Interviewer: The target is a phosphoribulokinase/uridine kinase domain-containing protein from Turicibacter sanguinis: MKLSNQTLVNSIPVLSKLNQLELPVKVAFILAKNIKEVDQSLGSYNETRNKLLRQYAEKDEQGMPKADEMGNIIFKEGCHEKWMEEIRELLELKVNLKIEPISTHDLFKAEISISPSELEKIEFMIKG

The starting antibody Fv, numbered sequentially along each chain, is: VH: QITLKESGPTLVKPTQTLTLTCTVSGFDLFDYDVHWIRQPPGKALEWLGVIRLVGSMYYNAAFMSRLTITKDNSKNQVVLTMNNMDPVDTATYYCARLDFVPSALDYWGQGTLVTVSS VL: DIQMTQSPSSLSASVGDRVTITCKASQDIDNGLAWYQQKPGKAPKLLIYDASNRLTGVPDRFSGSGYGTDFTFTISSLQPEDIATYFCQQSYSTELTFGQGTKLEIK

Modelled complex:
């Protein structure tokens, strides 16, 4: 299955929420496998993102990207726009993942509350 | 400014459950993994485990039967729970941020000494 | 899973000496190795990542080299403030492992 990095990033809060719920064994097993695939693919995305941060961000005393207390990166003069352009290109790149679909029937047996927008962000692993 | 700080009890009795909280600032738990490491007095560092960005968990095999790591991104917290504590588990416990692959632990908490005794 | 064998376990040297510490991985880890300095009562501090990349602010006397299974950390001219324990750590796997450490003392 080919998915953009943007799709994977958008899924993080929803998958993190689902991963904390008590789910039927079959759903929990498939979800755990899919989460490992997503986390592994996000590793490559974050490696590239961090290299771009080191290129465009102000650096702390250790040479690492400088951030404020809120996690906002402090960019070198004139670099924020170029960062935004390159990070957009990275997010549009597609990667291959081994995703096993979860049936809507099995998922809904769990009697969980999920919004339509949340469900959309994990649609790539839902069937039916 | 990037910071990590461990908090929790400094004295635990044998068989009790230890819960330590790592509170982070200056970065997003959706962007970086936070690992737990411990160091018994005068001994080497021991990696305990990590809960990754989405929630996949990796634990040191020696501890995995007693160890749970959870996180709450809205509170900027990563929580270590370790059951059935024993005097040999006396150590300084650290949380540390991983800069991604090839990875290195670029920011560490100050550590908290947990003593396990009667 | 990936074992890191660090040597020597302790080392005593004079100010100005060249100090060499080695780490050997039980399998090929490419350049996925970091070196840390830990002073008594303090958390470890990252010095070198990707085997050879020195962090900004780390003195030039500290260096690292290696690829695959054999890695070397060098202090070219030992200073009094370099008294510490030094660790290697493989970062090739998600499951991190550390060397046993090298206590460095000045005679």
């Amino acid at each position: 299955m080919k998915l953009s990095n943007q799709t994977l990033v958008n899924s993080i809060p929803v998958l993190s929420k689902l991963n904390q719920l008590e789910l039927p064994v079959k759903v929990a097993f498939i979800l755990a496998k899919n989460i490992k695939e997503v986390d592994q693919s996000l590793g490559s995305y974050n490696e590239t993102r961090n290299k771009l941060l080191r290129q465009y961000a102000e650096k702390d005393e250790q040479g690492m990207p400088k951030a404020d207390e809120m996690g906002n990166i402090i960019f070198k003069e004139g670099c924020h726009e170029k960062w935004m352009e390159e990070i957009r290109e990275l997010l549009e790149l597609k990667v291959n993942l081994k995703i096993e679909p979860i049936s809507t029937h099995d998922l809904f047996k769990a009697e969980i509350s999920i919004s339509p927008s949340e469900l959309e962000k994990i649609e790539f692993m839902i069937k039916g | 400014q990037i910071t990590l700080k461990e908090s929790g009890p400094t004295l635990v009795k044998p068989t009790q459950t230890l819960t330590l909280t790592c509170t982070v600032s200056g970065f997003d738990l959706f962007d970086y993994d936070v690992h737990w490491i411990r160091q018994p007095p005068g001994k080497a560092l021991e990696w305990l485990g990590v809960i990754r960005l989405v929630g996949s968990m990796y634990y040191n095999a020696a501890f995995m039967s007693r160890l749970t790591i959870t996180k709450d991104n809205s509170k900027n917290q990563v929580v270590l729970t370790m059951n059935n504590m024993d005097p040999v588990d006396t150590a300084t416990y650290y949380c540390a941020r991983l800069d991604f692959v090839p990875s290195a632990l670029d920011y560490w908490g100050q550590g908290t000494l947990v003593t396990v005794s009667s | 899973d990936i074992q890191m064998t660090q040597s020597p376990s302790s080392l005593s040297a004079s100010v100005g000496d060249r100090v060499t510490i080695t780490c050997k991985a039980s399998q090929d880890i490419d350049n996925g190795l970091a070196w840390y300095q830990q002073k008594p009562g303090k958390a470890p501090k990252l010095l070198i990542y990707d085997a050879s990349n020195r962090l900004t602010g780390v003195p030039d006397r500290f260096s690292g080299s290696g690829y695959g299974t054999d890695f070397t950390f060098t202090i070219s001219s030992l200073q009094p403030e370099d008294i510490a324990t030094y660790f290697c750590q493989q970062s090739y796997s998600t499951e991190l492992t550390f060397g046993q450490g090298t206590k460095l003392e000045i005679k």

Designer: All structures and binding changes here are computational predictions, not observations.

Interviewer: What happens with heavy L53K?

Designer: Heavy L53, in CDR-H2, makes a backbone hydrogen bond to target D39. With lysine the modelled interaction gets weaker, so the starting design remains the template on which substitutions are made. The candidate has no reliable pose to explain this, but a positive charge near that aspartate is apparently not enough to help.

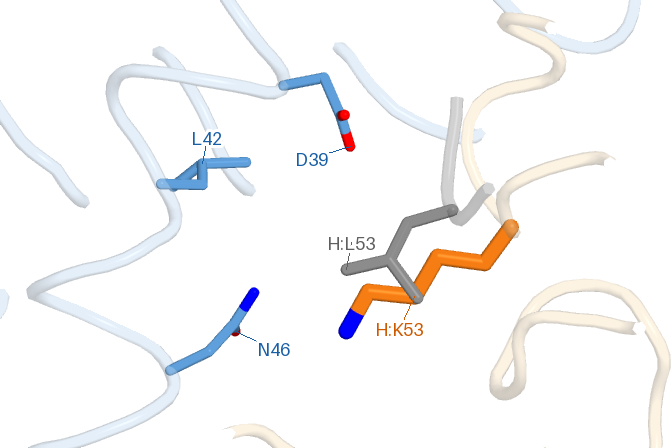
Heavy L53K is shown with the old side chain in gray, the new one in orange, and target D39, L42 and N46 in blue. Each close-up shows one of several predicted models, with close polar atoms joined by dashes; only those that persist from model to model count as bonds in the text.

Interviewer: And its neighbor, heavy R52Y?

Designer: Heavy R52 rests against target D39. This candidate is expected to be a weaker binder, and the template stays. The tyrosine's contacts are uncertain, though a flexible, positive arginine plausibly suits an acidic neighbor better than a neutral ring does.

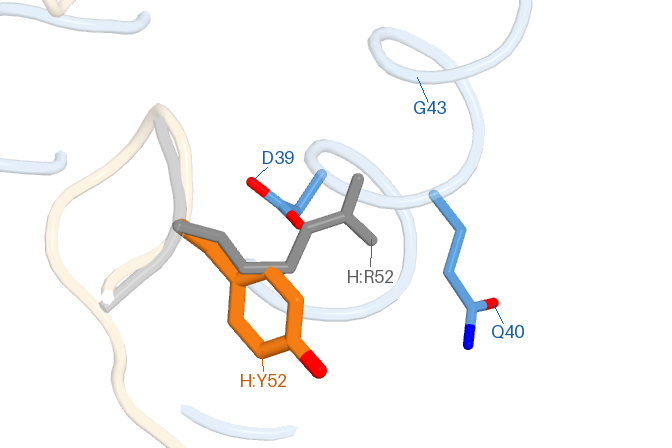
Heavy R52Y appears with target D39, Q40 and G43.

Interviewer: How does heavy D31Q+P102F fare?

Designer: Heavy D31, in CDR-H1, forms a salt bridge with target R49, while heavy P102, in CDR-H3, has no lasting contact. The modelled interaction gets stronger, and this candidate becomes the template.

Heavy Q31 only grazes target N46 and R49, but heavy F102 packs against target R54 and M64. Heavy V101 gains contact with target N50 and R54, while hydrogen bonds from heavy D99 to target N50 and heavy Y107 to target D60 are lost. The new packing may outweigh the lost polar contacts, although this pair alone cannot tell us which substitution matters.

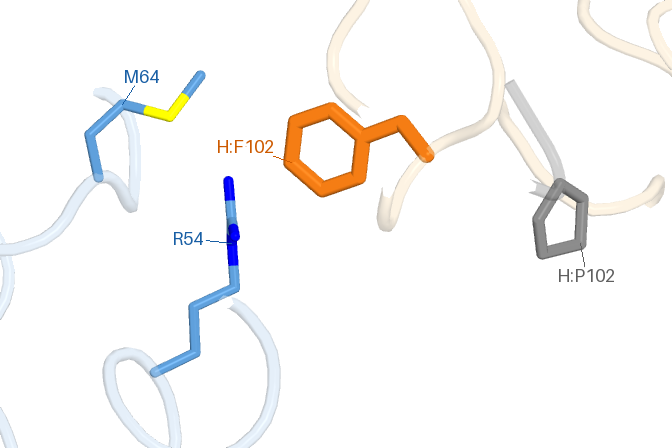
Heavy P102F is shown by target R54 and M64, with the old binder laid onto the new pose.

Interviewer: What about heavy G55Y?

Designer: Heavy G55, in CDR-H2, hydrogen-bonds through its backbone to target N19 and D39. The tyrosine version is expected to be a much weaker binder, so glycine stays. No dependable pose emerges. Glycine has no side chain and permits unusual backbone angles, which may be what lets this loop lie so close to the target.

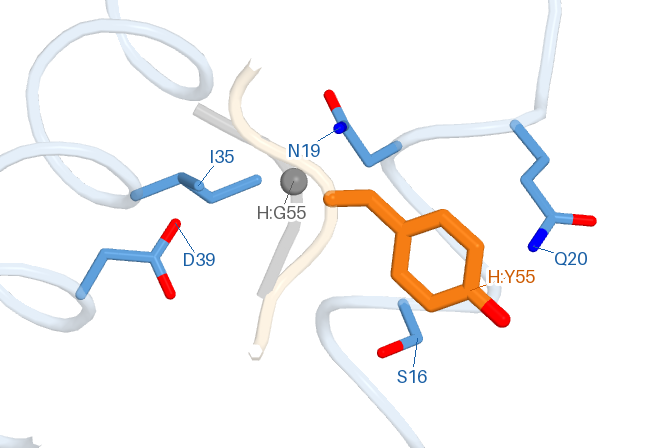
Heavy G55Y is drawn with target S16, N19, Q20, I35 and D39.

Interviewer: What comes of heavy S56R+F100L?

Designer: Heavy S56 touches target K36 and hydrogen-bonds to target D39 through both backbone and side chain. Heavy F100, in CDR-H3, lies over target G43, N46 and E47. Together the substitutions make the modelled interaction far weaker, and neither is kept.

The new contacts cannot be placed with confidence. Arginine removes a small hydrogen-bonding hydroxyl and could repel target K36, while leucine gives up a flat ring. Either or both could be responsible.

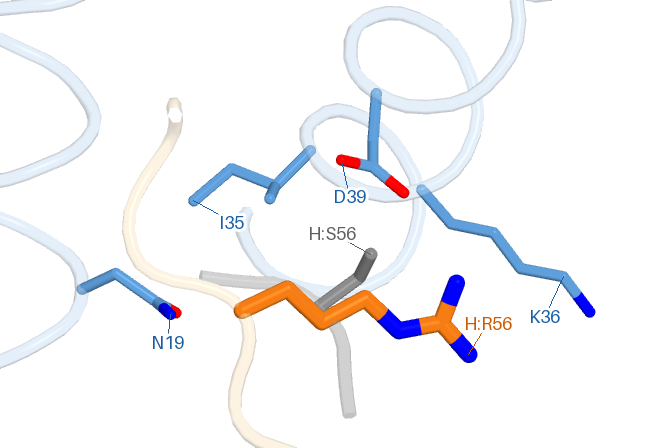
Heavy S56R appears alongside target N19, I35, K36 and D39.

Interviewer: And heavy V54I+D106S?

Designer: Heavy V54 nestles among target I12, L15, I35 and D39, with a backbone hydrogen bond to that aspartate. Heavy D106, in CDR-H3, just brushes target M64. A much weaker binder is expected, and the template is unchanged. The pose is unresolved. The largely hydrophobic pocket may have no room for an extra carbon, but an effect of losing heavy D106, perhaps on loop shape, cannot be excluded.

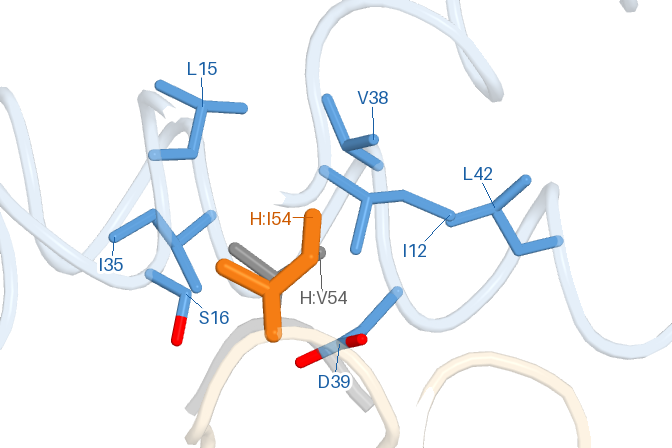
Heavy V54I is shown among target residues including I12, L15, I35 and D39.

Interviewer: On the other chain, what does light T56L do?

Designer: Light T56, in CDR-L2, sits against G63 in a target loop. The modelled interaction is essentially unchanged, so the template keeps threonine. Leucine reaches target Q62 as well as G63, which suggests that a little more contact at this spot is worth little.

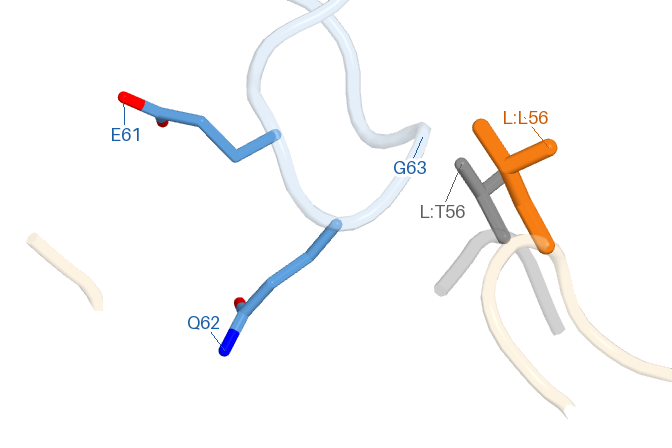
Light T56L is drawn beside target E61, Q62 and G63.

Interviewer: What about heavy V101Y?

Designer: Heavy V101, in CDR-H3, contacts target E47, N50, K51 and R54. Here the modelled interaction gets much stronger, and tyrosine joins the template.

Heavy Y101 lies against target N50, K51 and R54, so it gains no new partner, and the contacts alone do not explain the size of the change. Its broad ring probably covers the long lysine and arginine side chains better, and aromatic faces can attract positive groups.

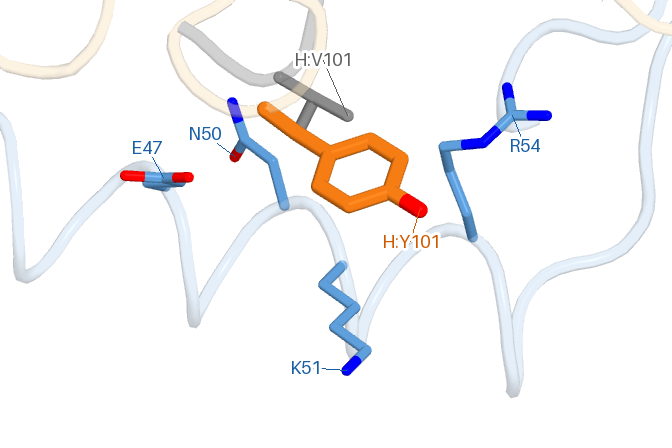
Heavy V101Y appears with target E47, N50, K51 and R54.

Interviewer: How does heavy D99Y compare?

Designer: In the template, heavy D99 of CDR-H3 hydrogen-bonds to target N50. This candidate is expected to be a far weaker binder and is set aside. It yields no trustworthy pose. A short, acidic side chain may fit here, near the target's basic residues, where a bulky neutral ring does not.

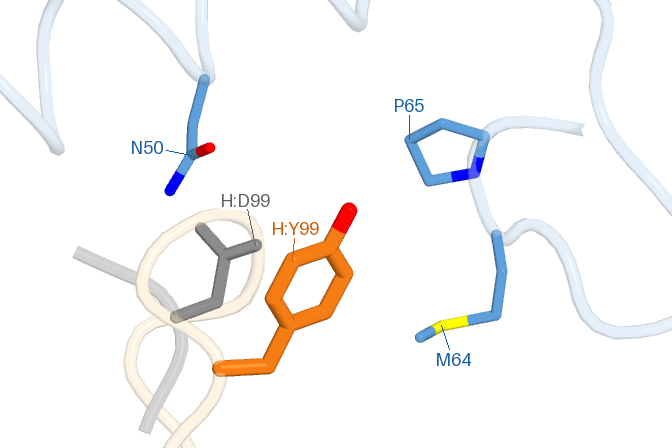
Heavy D99Y is shown with target N50, M64 and P65.

Interviewer: What happens with heavy Q31W+F100Y?

Designer: Heavy Q31 lightly touches target N46 and R49, and heavy F100 covers target G43, N46 and E47. The modelled interaction gets much weaker, so both stay as they are.

Heavy W31 packs against target V9, Y45, N46 and R49, with a backbone hydrogen bond to N46. Heavy Y100 keeps the phenylalanine's partners, and heavy V54 adds a backbone hydrogen bond to target S16. However, heavy L53 loses target L42, heavy Y101 loses target N50, and heavy F102 loses target M64. The added bulk may shift the antibody and loosen its fit elsewhere, though neither substitution can be singled out.

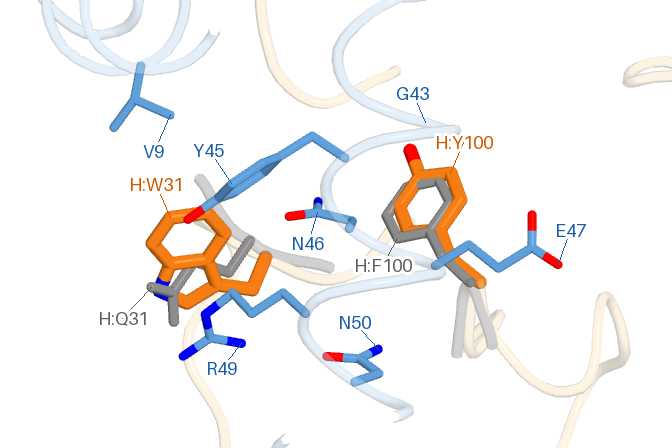
Heavy Q31W+F100Y is drawn with target residues including V9, G43, Y45, N46, E47 and R49.

Interviewer: And heavy F102P, which restores the starting residue?

Designer: Heavy F102 rests on target R54 and M64. With proline back, the antibody is expected to be a weaker binder, so phenylalanine stays. Proline still touches target R54 but misses M64, while heavy Y101 picks up target E47. This single substitution shows that phenylalanine contributes in this template, possibly because its ring offers more reach and surface.

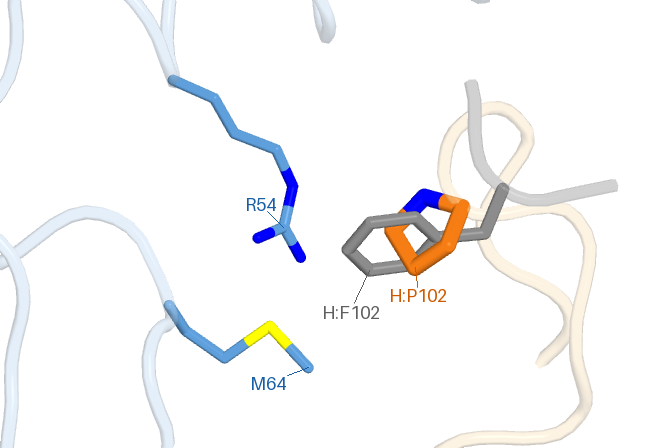
Heavy F102P appears beside target R54 and M64.

Interviewer: What does heavy L53N+F100N do?

Designer: Heavy L53 contacts target L42 and makes its backbone bond to target D39, while heavy F100 lies on target G43, N46 and E47. The modelled interaction becomes far weaker, and the pair is dropped. No pose is firm enough to interpret. Both substitutions trade hydrophobic surface for a small amide, so lost packing is a plausible cause, but their shares are unknown.

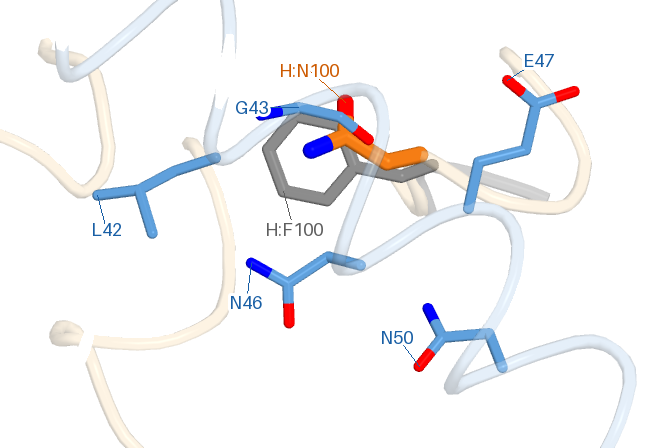
Heavy F100N is shown with target L42, G43, N46, E47 and N50, with the candidate laid onto the earlier design's pose.

Interviewer: How about heavy M57T?

Designer: Heavy M57, in CDR-H2, makes no consistent contact with the target. The candidate is expected to be a stronger binder and becomes the template. Heavy T57 only skims target K36, too little to explain the gain. A shorter, branched side chain might steady the neighboring residues that hold target D39.

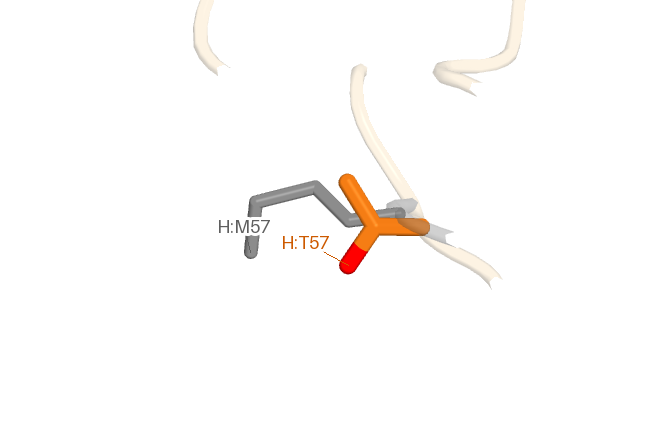
Heavy M57T is shown with no target residue close enough to be drawn.

Interviewer: And heavy R97F?

Designer: Heavy R97, at the base of CDR-H3, has only a glancing contact with target M64. Replacing it makes the modelled interaction much weaker, so arginine stays.

Heavy F97 has no stable target contact. Heavy N73 gains a hydrogen bond to target S16, and heavy Y101 bonds to the backbone of target G63 and touches target P65. Meanwhile heavy L53 loses target L42, heavy D99 loses its bond to target N50, and heavy F100 loses target E47. Such scattered changes suggest that the arginine helps position the loop.

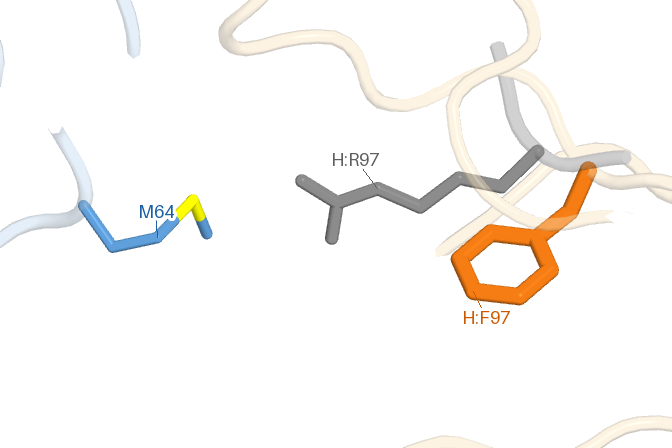
Heavy R97F is drawn with target M64.

Interviewer: Which candidate ranks highest overall?

Designer: The one carrying heavy D31Q+M57T+V101Y+P102F, which has a confidently predicted interface and is expected to be a much stronger binder than the start. Its sequence is: VH: QITLKESGPTLVKPTQTLTLTCTVSGFDLFQYDVHWIRQPPGKALEWLGVIRLVGSTYYNAAFMSRLTITKDNSKNQVVLTMNNMDPVDTATYYCARLDFYFSALDYWGQGTLVTVSS VL: DIQMTQSPSSLSASVGDRVTITCKASQDIDNGLAWYQQKPGKAPKLLIYDASNRLTGVPDRFSGSGYGTDFTFTISSLQPEDIATYFCQQSYSTELTFGQGTKLEIK

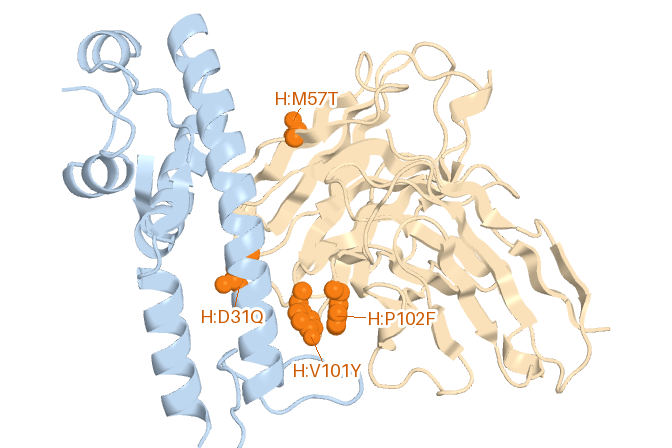
The whole final complex shows the target in pale blue and the binder in pale orange, with side chains that differ from the start as orange spheres.

Interviewer: So what does this target want from a binder?

Designer: The predictions favor two main contact regions. Around target D39, they favor a compact CDR-H2 rich in backbone hydrogen bonds: heavy V54 in the hydrophobic pocket, glycine at heavy 55 and a small hydroxyl at heavy S56. Heavy R52 sits against the aspartate and heavy L53 against target L42, and threonine is preferred to methionine at heavy 57.

Along the target helix from G43 to R54, they favor aromatic rings at heavy F100, Y101 and F102, beside a short, acidic heavy D99 that hydrogen-bonds to target N50 and forms a salt bridge with target R54. On the flanks, heavy F30 covers target I12, P13 and S16, and heavy Y107 meets target M64, though no candidate varies either.

They disfavor lysine at heavy 53 and the rings tried at heavy 52, 55, 97 and 99. Enlarging heavy 31, 54 or 56 and replacing heavy F100 also look risky, although that evidence comes only from paired substitutions. Added bulk seems to help only where it leaves the rest of the interface seated.